Mutating an antibody Fv against a thioredoxin domain-containing protein

The target was a thioredoxin domain-containing protein from a marine sediment metagenome: MNFLQVIYFYQTGCPACEEIRPLLDKAVAHYAQCGVVVRYVDVHHEGLTADTMQVQETPTVIGTRNHSPVTRMIGAQNADQRLGQLFTELLSGGSCAVQPWRGDV

The starting Fv, numbered sequentially along each chain (H: heavy, L: light; target residues have no prefix): VH: EVQLVESGGGLVQPGGSLRLSCAASGFTLSKYGMHWVRQAPGKGLEWVAGINTIDGYTYYADSVKGRFTISADTSKNTAYLQMNSLRAEDTAVYYCARPSWDERGFFSYWGQGTLVTVSS VL: DIQMTQSPSSLSASVGDRVTITCRASQFVNSNSLAWYQQKPGKAPKLLIYGASTLQSGVPSRFSGSGSGTDFTLTISSLQPEDFATYYCQQKYGGSRTFGQGTKVEIK

Structure prediction before any mutation:
């Protein structure tokens, strides 16, 4: 059984981070039955976590499988499509049969 | 002490290929990743490519996508830039540069550069 | 693509002068995604300022950065002979990075 996590790297006063947050929350909710959990990381308070994951800008979303990074989305451009791709990669090879998220429903 | 040393530059014909190396010391490449930045003679800086060595995620400027490939061998603490289908406008000094979060992912350490000349 | 345009392209100033260099982005740029570099002839660039306004370790306090959105400024409050160089701004977005075309500062 895989431990599936999405880690969202953000900072206060980041307009692109504010744009992504509601989209990410909806995508996580869509995949919640697959056991995907979300962790929010404020890079000002958890800089070491950002360094460990080689995060170089915010917003950044990283999908991990069993604590290993397998996919990332950097920045906010085309976030609907790119979040869908991130979850598809995160769930690849697993047993979850949830239909791919395609942005707002 | 952090050091970055580029090598592999030289003269190559248009359409040719060349592989650059960036040997890192004083830090572990698997912790930081690497980027390449070039500067055509008498011109400004142009970012070319980057790699996150923890998951192999790569980034490319539009001007080099499909022609250049960045890679890393963390066991040798070395990053590479494979340059294919070279054009005259690729003529430049090529620097490798290390990002870190302490500097918000900007480049605090640079090599001294290696010259690539693409000419008939 | 976010384009970064610097002004002026070059300038000459005397030691002790206040020098201001501007960088204009073609789109909104987060201040945390903007940096300034100094490059002397024949040398690799040196990071001066990151996050638009934070001085890199070892950079003299006469350098300062400011701005937000599309307009950013590098200021040298009292120009010194060692400040002869070309200055570049850089932004990052979506994994990509773009430098300005550079501003050459000459000391007279």
């Amino acid at each position: 059984m895989n431990f599936l996590q999405v880690i969202y790297f953000y900072q206060t006063g980041c307009p692109a981070c504010e744009e992504i947050r509601p989209l990410l929350d909806k995508a996580v909710a869509h995949y919640a039955q697959c056991g995907v959990v979300v962790r929010y990381v404020d890079v000002h308070h958890e800089g070491l976590t950002a360094d460990t994951m080689q995060v170089q800008e915010t917003p950044t979303v990283i999908g991990t499988r069993n604590h290993s990074p397998v996919t990332r989305m950097i920045g906010a451009q085309n976030a609907d499509q790119r979040l869908g791709q991130l979850f598809t990669e995160l769930l690849s090879g697993g047993s979850c049969a949830v239909q791919p998220w395609r942005g707002d429903v | 002490e952090v050091q970055l040393v580029e090598s592999g530059g030289g003269l190559v014909q248009p359409g040719g290929s060349l592989r650059l190396s960036c040997a890192a010391s004083g830090f572990t490449l698997s912790k930081y990743g690497m980027h390449w930045v070039r500067q055509a003679p008498g011109k400004g800086l142009e970012w070319v490519a980057g790699i996150n060595t923890i998951d192999g995620y790569t980034y490319y400027a539009d001007s080099v996508k499909g022609r250049f490939t960045i890679s890393a061998d963390t066991s040798k603490n070395t990053a590479y830039l494979q340059m294919n289908s070279l054009r005259a406008e690729d003529t430049a000094v090529y620097y490798c540069a290390r990002p870190s979060w302490d500097e918000r992912g900007f480049f605090s350490y640079w090599g001294q550069g290696t010259l690539v000349t693409v000419s008939s | 693509d976010i384009q970064m345009t610097q002004s002026p392209s070059s300038l000459s100033a005397s030691v002790g002068d206040r020098v201001t260099i501007t960088c204009r982005a073609s789109q909104f740029v987060n201040s945390n995604s903007l940096a300034w570099y100094q490059q002397k002839p024949g040398k690799a660039p040196k990071l001066l300022i990151y996050g638009a306004s934070t001085l890199q370790s070892g950079v003299p306090s006469r350098f300062s950065g400011s701005g937000s959105g599309t307009d950013f400024t590098l200021t040298i409050s009292s120009l010194q002979p060692e400040d002869f160089a070309t200055y570049y701004c850089q932004q990052k977005y979506g994994g990509s990075r773009t430098f300005g075309q550079g501003t050459k500062v000459e000391i007279k």

All structures and binding outcomes here come from computation, not experiment.

Step 1 paired L:N30G with L:Y93H, and predicted association was strongly disfavored relative to the baseline, the starting Fv. L:N30 had grazed C14, P15 and T58, while L:Y93 lay against Q77 and hydrogen-bonded to its backbone. Histidine's shorter reach may have cost that bond, but the variant had no reliable pose to check.

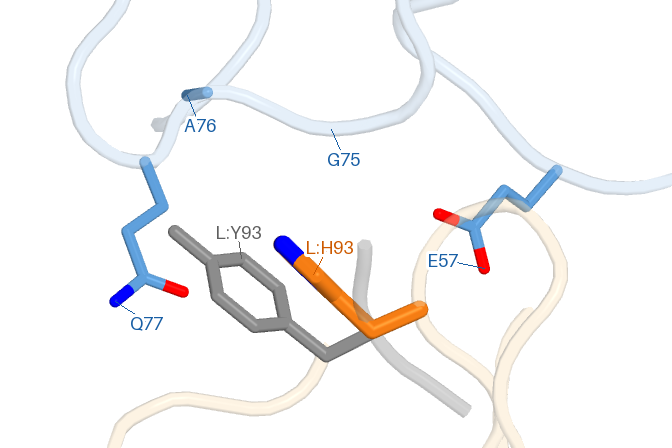
L:Y93H overlaid on the baseline pose near E57, G75 and Q77, with the old side chain gray, the new one orange and target residues blue. Dashes in these pictures mark polar contacts in a single prediction; the text follows the consensus of the predictions, so the two can differ.

Step 2 made H:N52D, and binding was expected to fall sharply. In CDR-H2, H:N52 had hydrogen-bonded to Q56 and rested against R72. No dependable pose emerged, but a charge may have been costly here, close to the acidic H:D55 that already paired with R72.

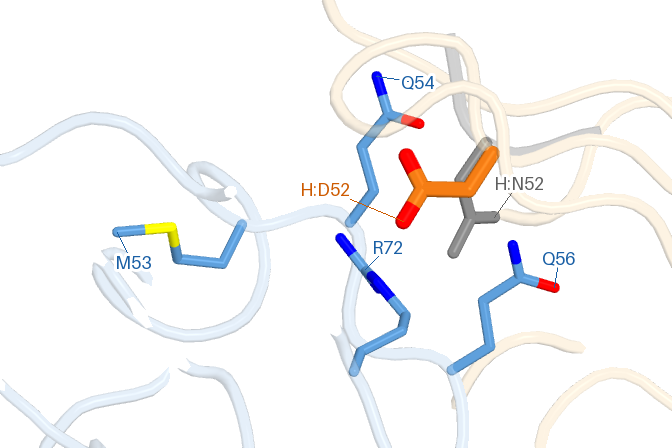
H:N52D overlaid on the baseline pose near Q54, Q56 and R72.

Step 3 combined H:Y57W and H:G105P, whose modelled binding fell far short of the baseline. H:Y57 had covered R72 and I74 on a target strand, and H:G105 had brushed Q56. The pose became uncertain, and either the larger ring or proline's constraint on CDR-H3 could have been responsible.

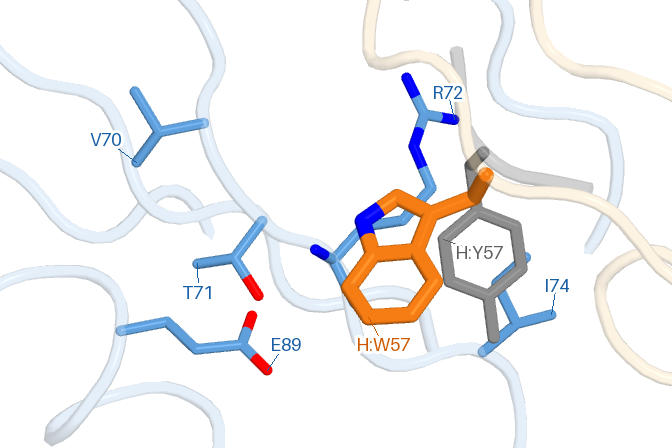
H:Y57W overlaid on the baseline pose near T71, R72 and I74.

Step 4 introduced H:D102E and L:G94D, and predicted association was heavily disfavored. H:D102 had sat near the like-charged D51, and the L:G94 backbone had hydrogen-bonded to E57. The variant could not be placed reliably, but it plausibly kept one repulsion and added another.

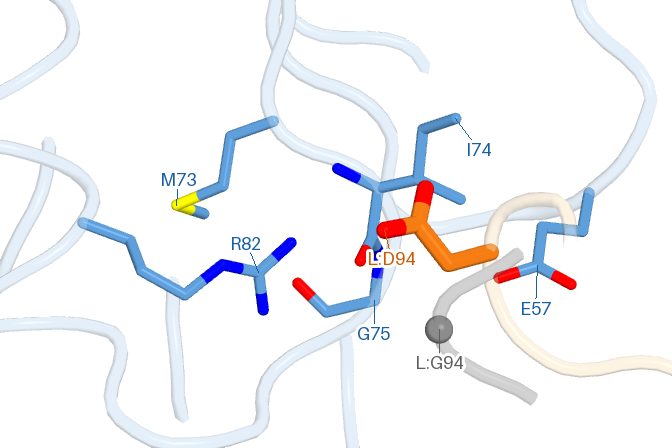
L:G94D overlaid on the baseline pose near E57, I74 and G75.

Step 5 tried L:N30Q alone, and binding was expected to drop steeply. It lengthened a CDR-L1 amide that had only skimmed C14, P15 and T58. No trustworthy pose resulted, and those faint contacts did not explain the loss.

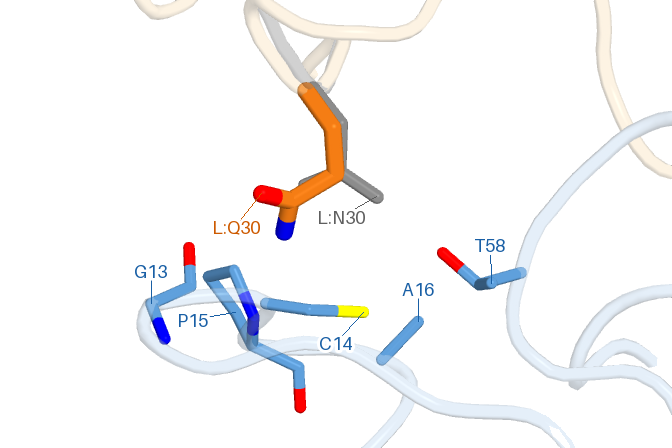
L:N30Q overlaid on the baseline pose near C14, P15, A16 and T58.

Step 6 brought in L:S33Y and L:G95Y, which underperformed the baseline in modelled binding. L:S33 had no stable target contact, whereas the L:G95 backbone had hydrogen-bonded to E57. A ring might have crowded that close approach, though the pose was unresolved.

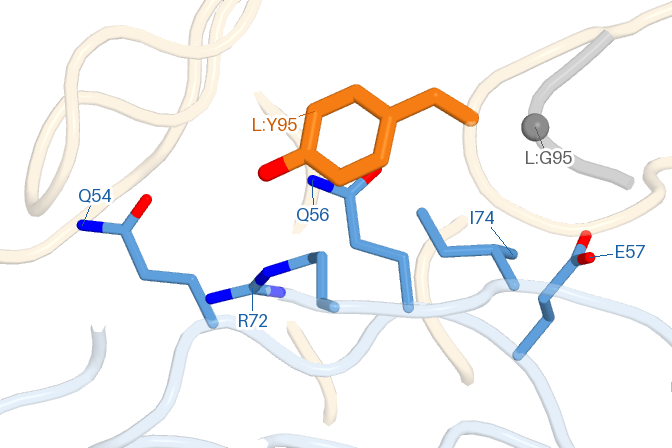
L:G95Y overlaid on the baseline pose near Q56, E57 and I74.

Step 7 joined H:Y59F to H:G105S, and predicted association was disfavored. H:Y59 had leaned on I74, and H:G105 had lain at the edge of Q56. Without a reliable pose, the effects of removing one hydroxyl and adding another could not be separated.

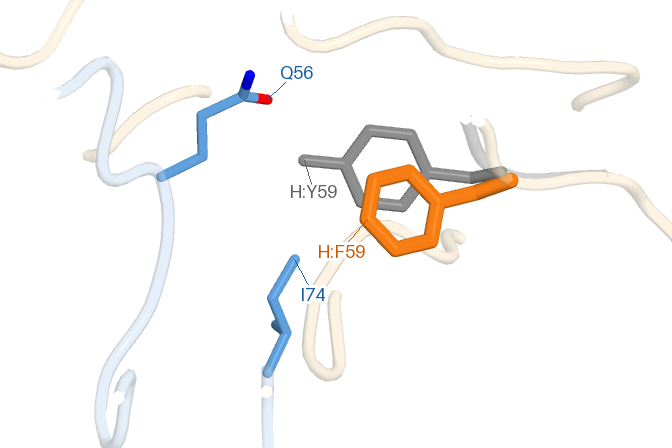
H:Y59F overlaid on the baseline pose near Q56 and I74.

Step 8 paired H:D102Y with L:N30Q, and binding was expected to increase. H:Y102 lay against D51, replacing a like-charge encounter, and L:Q30 reached a hydrogen bond with the A16 backbone. Elsewhere, the H:K31 backbone bond to Q54 disappeared, as did the packing of L:F28 with P15 and L:N32 with Q11. Since L:N30Q alone had fared badly, the tyrosine made the difference, probably by relieving repulsion. Both mutations entered the baseline.

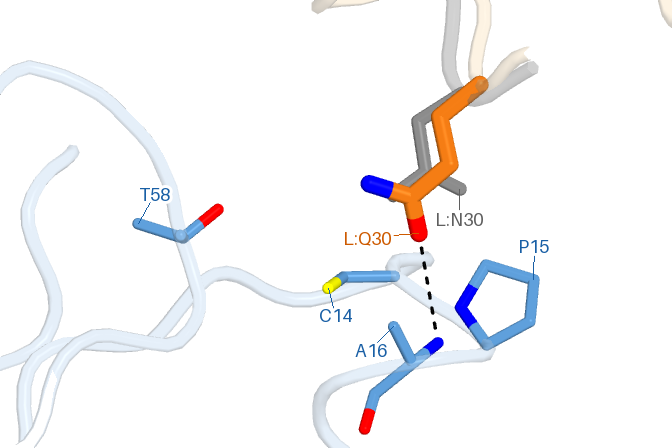
L:N30Q beside C14, P15, A16 and T58.

Step 9 made L:N32F and L:T54S, whose modelled binding outperformed the baseline. L:F32 traded a hydrogen bond to Q11 for ring contact with Q11 and C14, while L:54 had no lasting contact before or after. The added nonpolar surface was the likelier cause, though it was not tested alone. Both were carried forward.

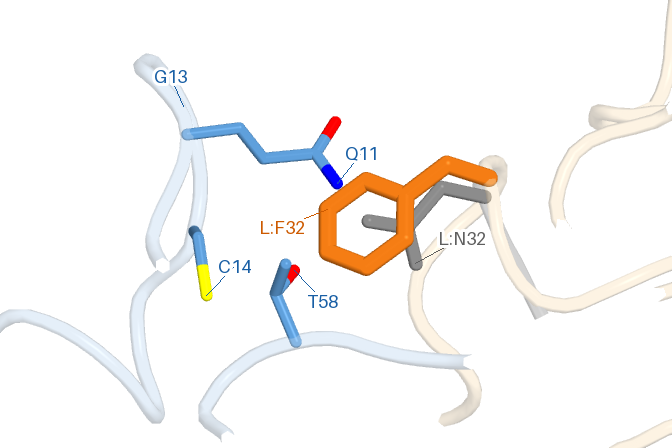
L:N32F beside Q11, G13, C14 and T58.

Step 10 tested H:R104Y, and predicted association was strongly disfavored. This CDR-H3 arginine had only lightly touched H44 and Q56, and the variant's pose was uncertain. The contacts explained little, although a positive charge may have suited a surface bearing D51 and E57.

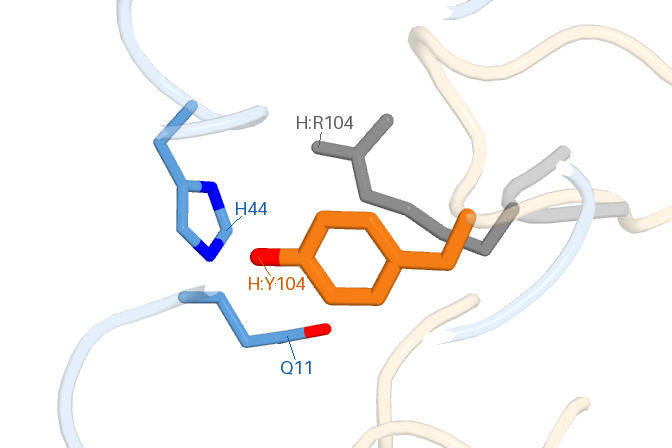
H:R104Y near Q11 and H44.

Step 11 combined H:G33A and H:Y57R, and binding was expected to decrease greatly. The H:G33 backbone in CDR-H1 had hydrogen-bonded to Q54, and H:Y57 had lain across R72 and I74. No firm pose was found. A methyl group could have crowded Q54, or the new arginine could have repelled R72.

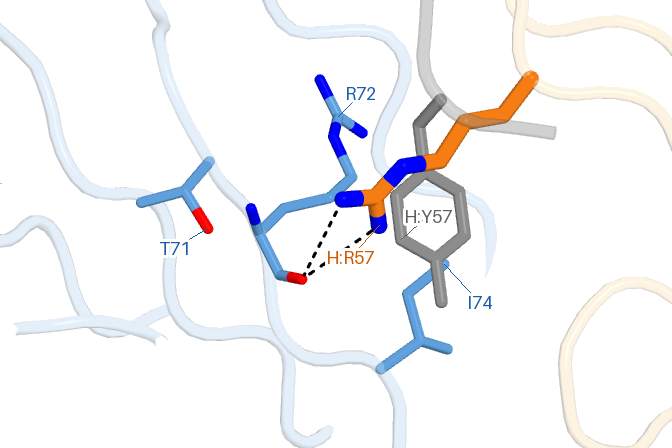
H:Y57R near T71, R72 and I74.

Step 12 made L:F32G, which badly underperformed the baseline in modelled binding. Glycine removed the ring that had covered Q11 and C14, leaving no dependable pose. This supported a role for the phenylalanine, although a looser CDR-L1 may also have contributed.

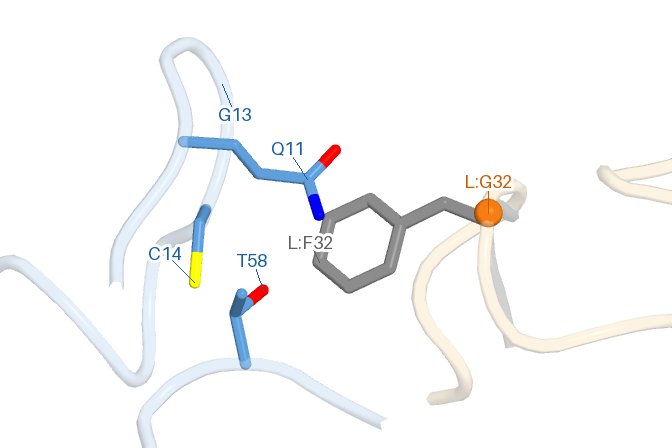
L:F32G overlaid on the baseline pose near Q11, C14 and T58.

Step 13 paired H:W101G with L:Q30N, and predicted association was disfavored. H:W101 had nestled among V43, G47, A50, D51, V55, Q56 and E57, with a backbone hydrogen bond to D51, whereas glycine merely grazed D51. L:N30 gave up the packing with P15 and the bond to A16, only brushing G13, C14 and P15. The lost tryptophan surface probably mattered more, but both sites had thinned.

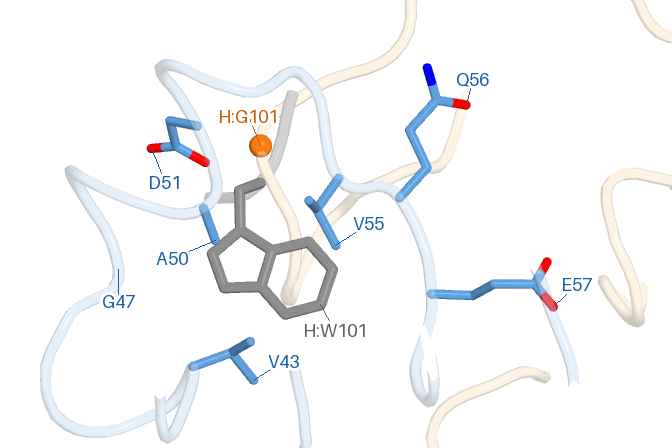
H:W101G among V43, G47, A50, D51, V55, Q56 and E57.

Step 14 introduced H:R104G and L:Y93P, and binding was expected to fall sharply. These removed the arginine near H44 and Q56 and the ring against Q77. Both could also have reshaped their loops, but the pose was too uncertain to tell.

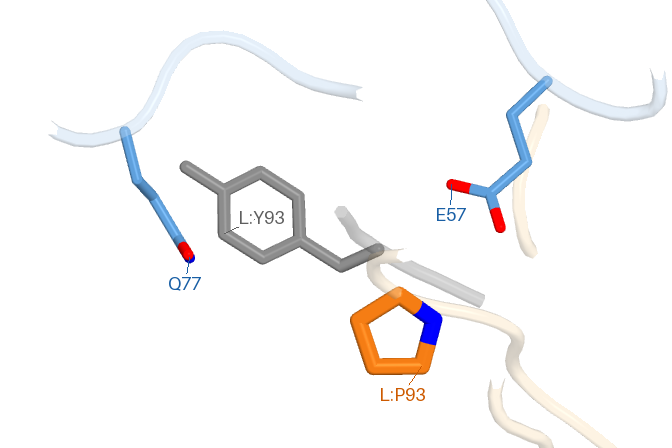
L:Y93P near E57 and Q77.

Step 15 combined L:Q30N and L:F32Y, whose modelled binding lagged far behind the baseline. The shorter amide may have lost its reach to P15 and A16, and the added hydroxyl may have fitted poorly near Q11 and C14. With no reliable pose, neither idea could be confirmed.

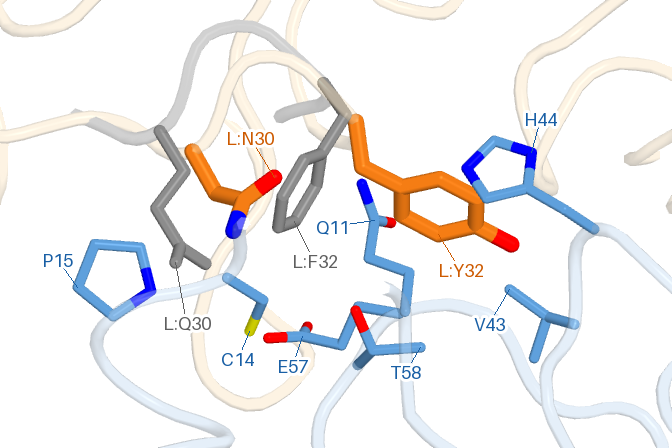
L:F32Y and L:Q30N near Q11, C14, P15 and T58.

Step 16 made H:N52I, and predicted association was favored over the baseline. Isoleucine gave up the hydrogen bond to Q56, kept contact with R72 and added contact with Q54. Together with the aspartate result, this suggested that the site preferred nonpolar bulk against the stems of those polar side chains. The mutation was kept.

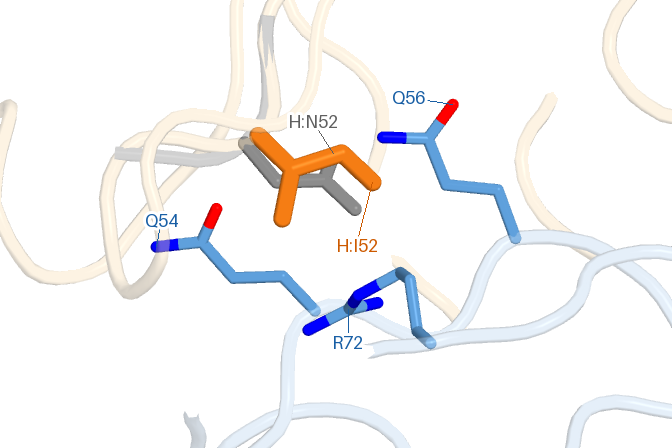
H:N52I beside Q54, Q56 and R72.

The best design carried H:N52I, H:D102Y, L:N30Q, L:N32F and L:T54S. It had a confidently modelled interface and was predicted to bind far better than the starting Fv: VH: EVQLVESGGGLVQPGGSLRLSCAASGFTLSKYGMHWVRQAPGKGLEWVAGIITIDGYTYYADSVKGRFTISADTSKNTAYLQMNSLRAEDTAVYYCARPSWYERGFFSYWGQGTLVTVSS VL: DIQMTQSPSSLSASVGDRVTITCRASQFVQSFSLAWYQQKPGKAPKLLIYGASSLQSGVPSRFSGSGSGTDFTLTISSLQPEDFATYYCQQKYGGSRTFGQGTKVEIK

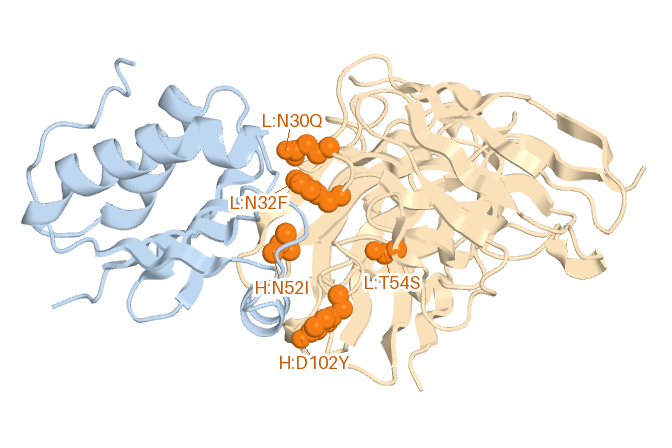
The final complex, with the target pale blue, the binder pale orange and side chains that differ from the start as orange spheres.

The predictions favored a binder that surrounded the target's Q54–E57 loop with hydrogen bonds. In the final model, Q54 was held by H:T53 and the backbones of H:S30, H:K31 and H:G33. Q56 was bonded by H:H35, H:Y59, L:K92 and L:R97, and E57 by the backbones of L:G94 and L:G95.

Around that polar core, the models favored rings and nonpolar side chains: tryptophan at H:101 between the loop and the neighboring helix, tyrosine at H:102 against G47 and D51, isoleucine at H:52, and phenylalanine at L:32 over Q11 and C14. H:I54 lay against M53 and P69, H:Y57 against R72 and I74, and L:Y93 against Q77. The H:D55 salt bridge to R72 persisted, and H:R104 ended up hydrogen-bonded to H44. Glutamine at L:30 met P15, but appeared in a favored design only alongside H:Y102.

The predictions argued most directly against aspartate at H:52, glycine at L:32 and tyrosine at H:104. On the weaker evidence of paired mutations, they also disfavored acids facing D51 or E57, removal of the H:101 ring, replacement of H:Y57 or L:Y93, and added side chains at the interface glycines.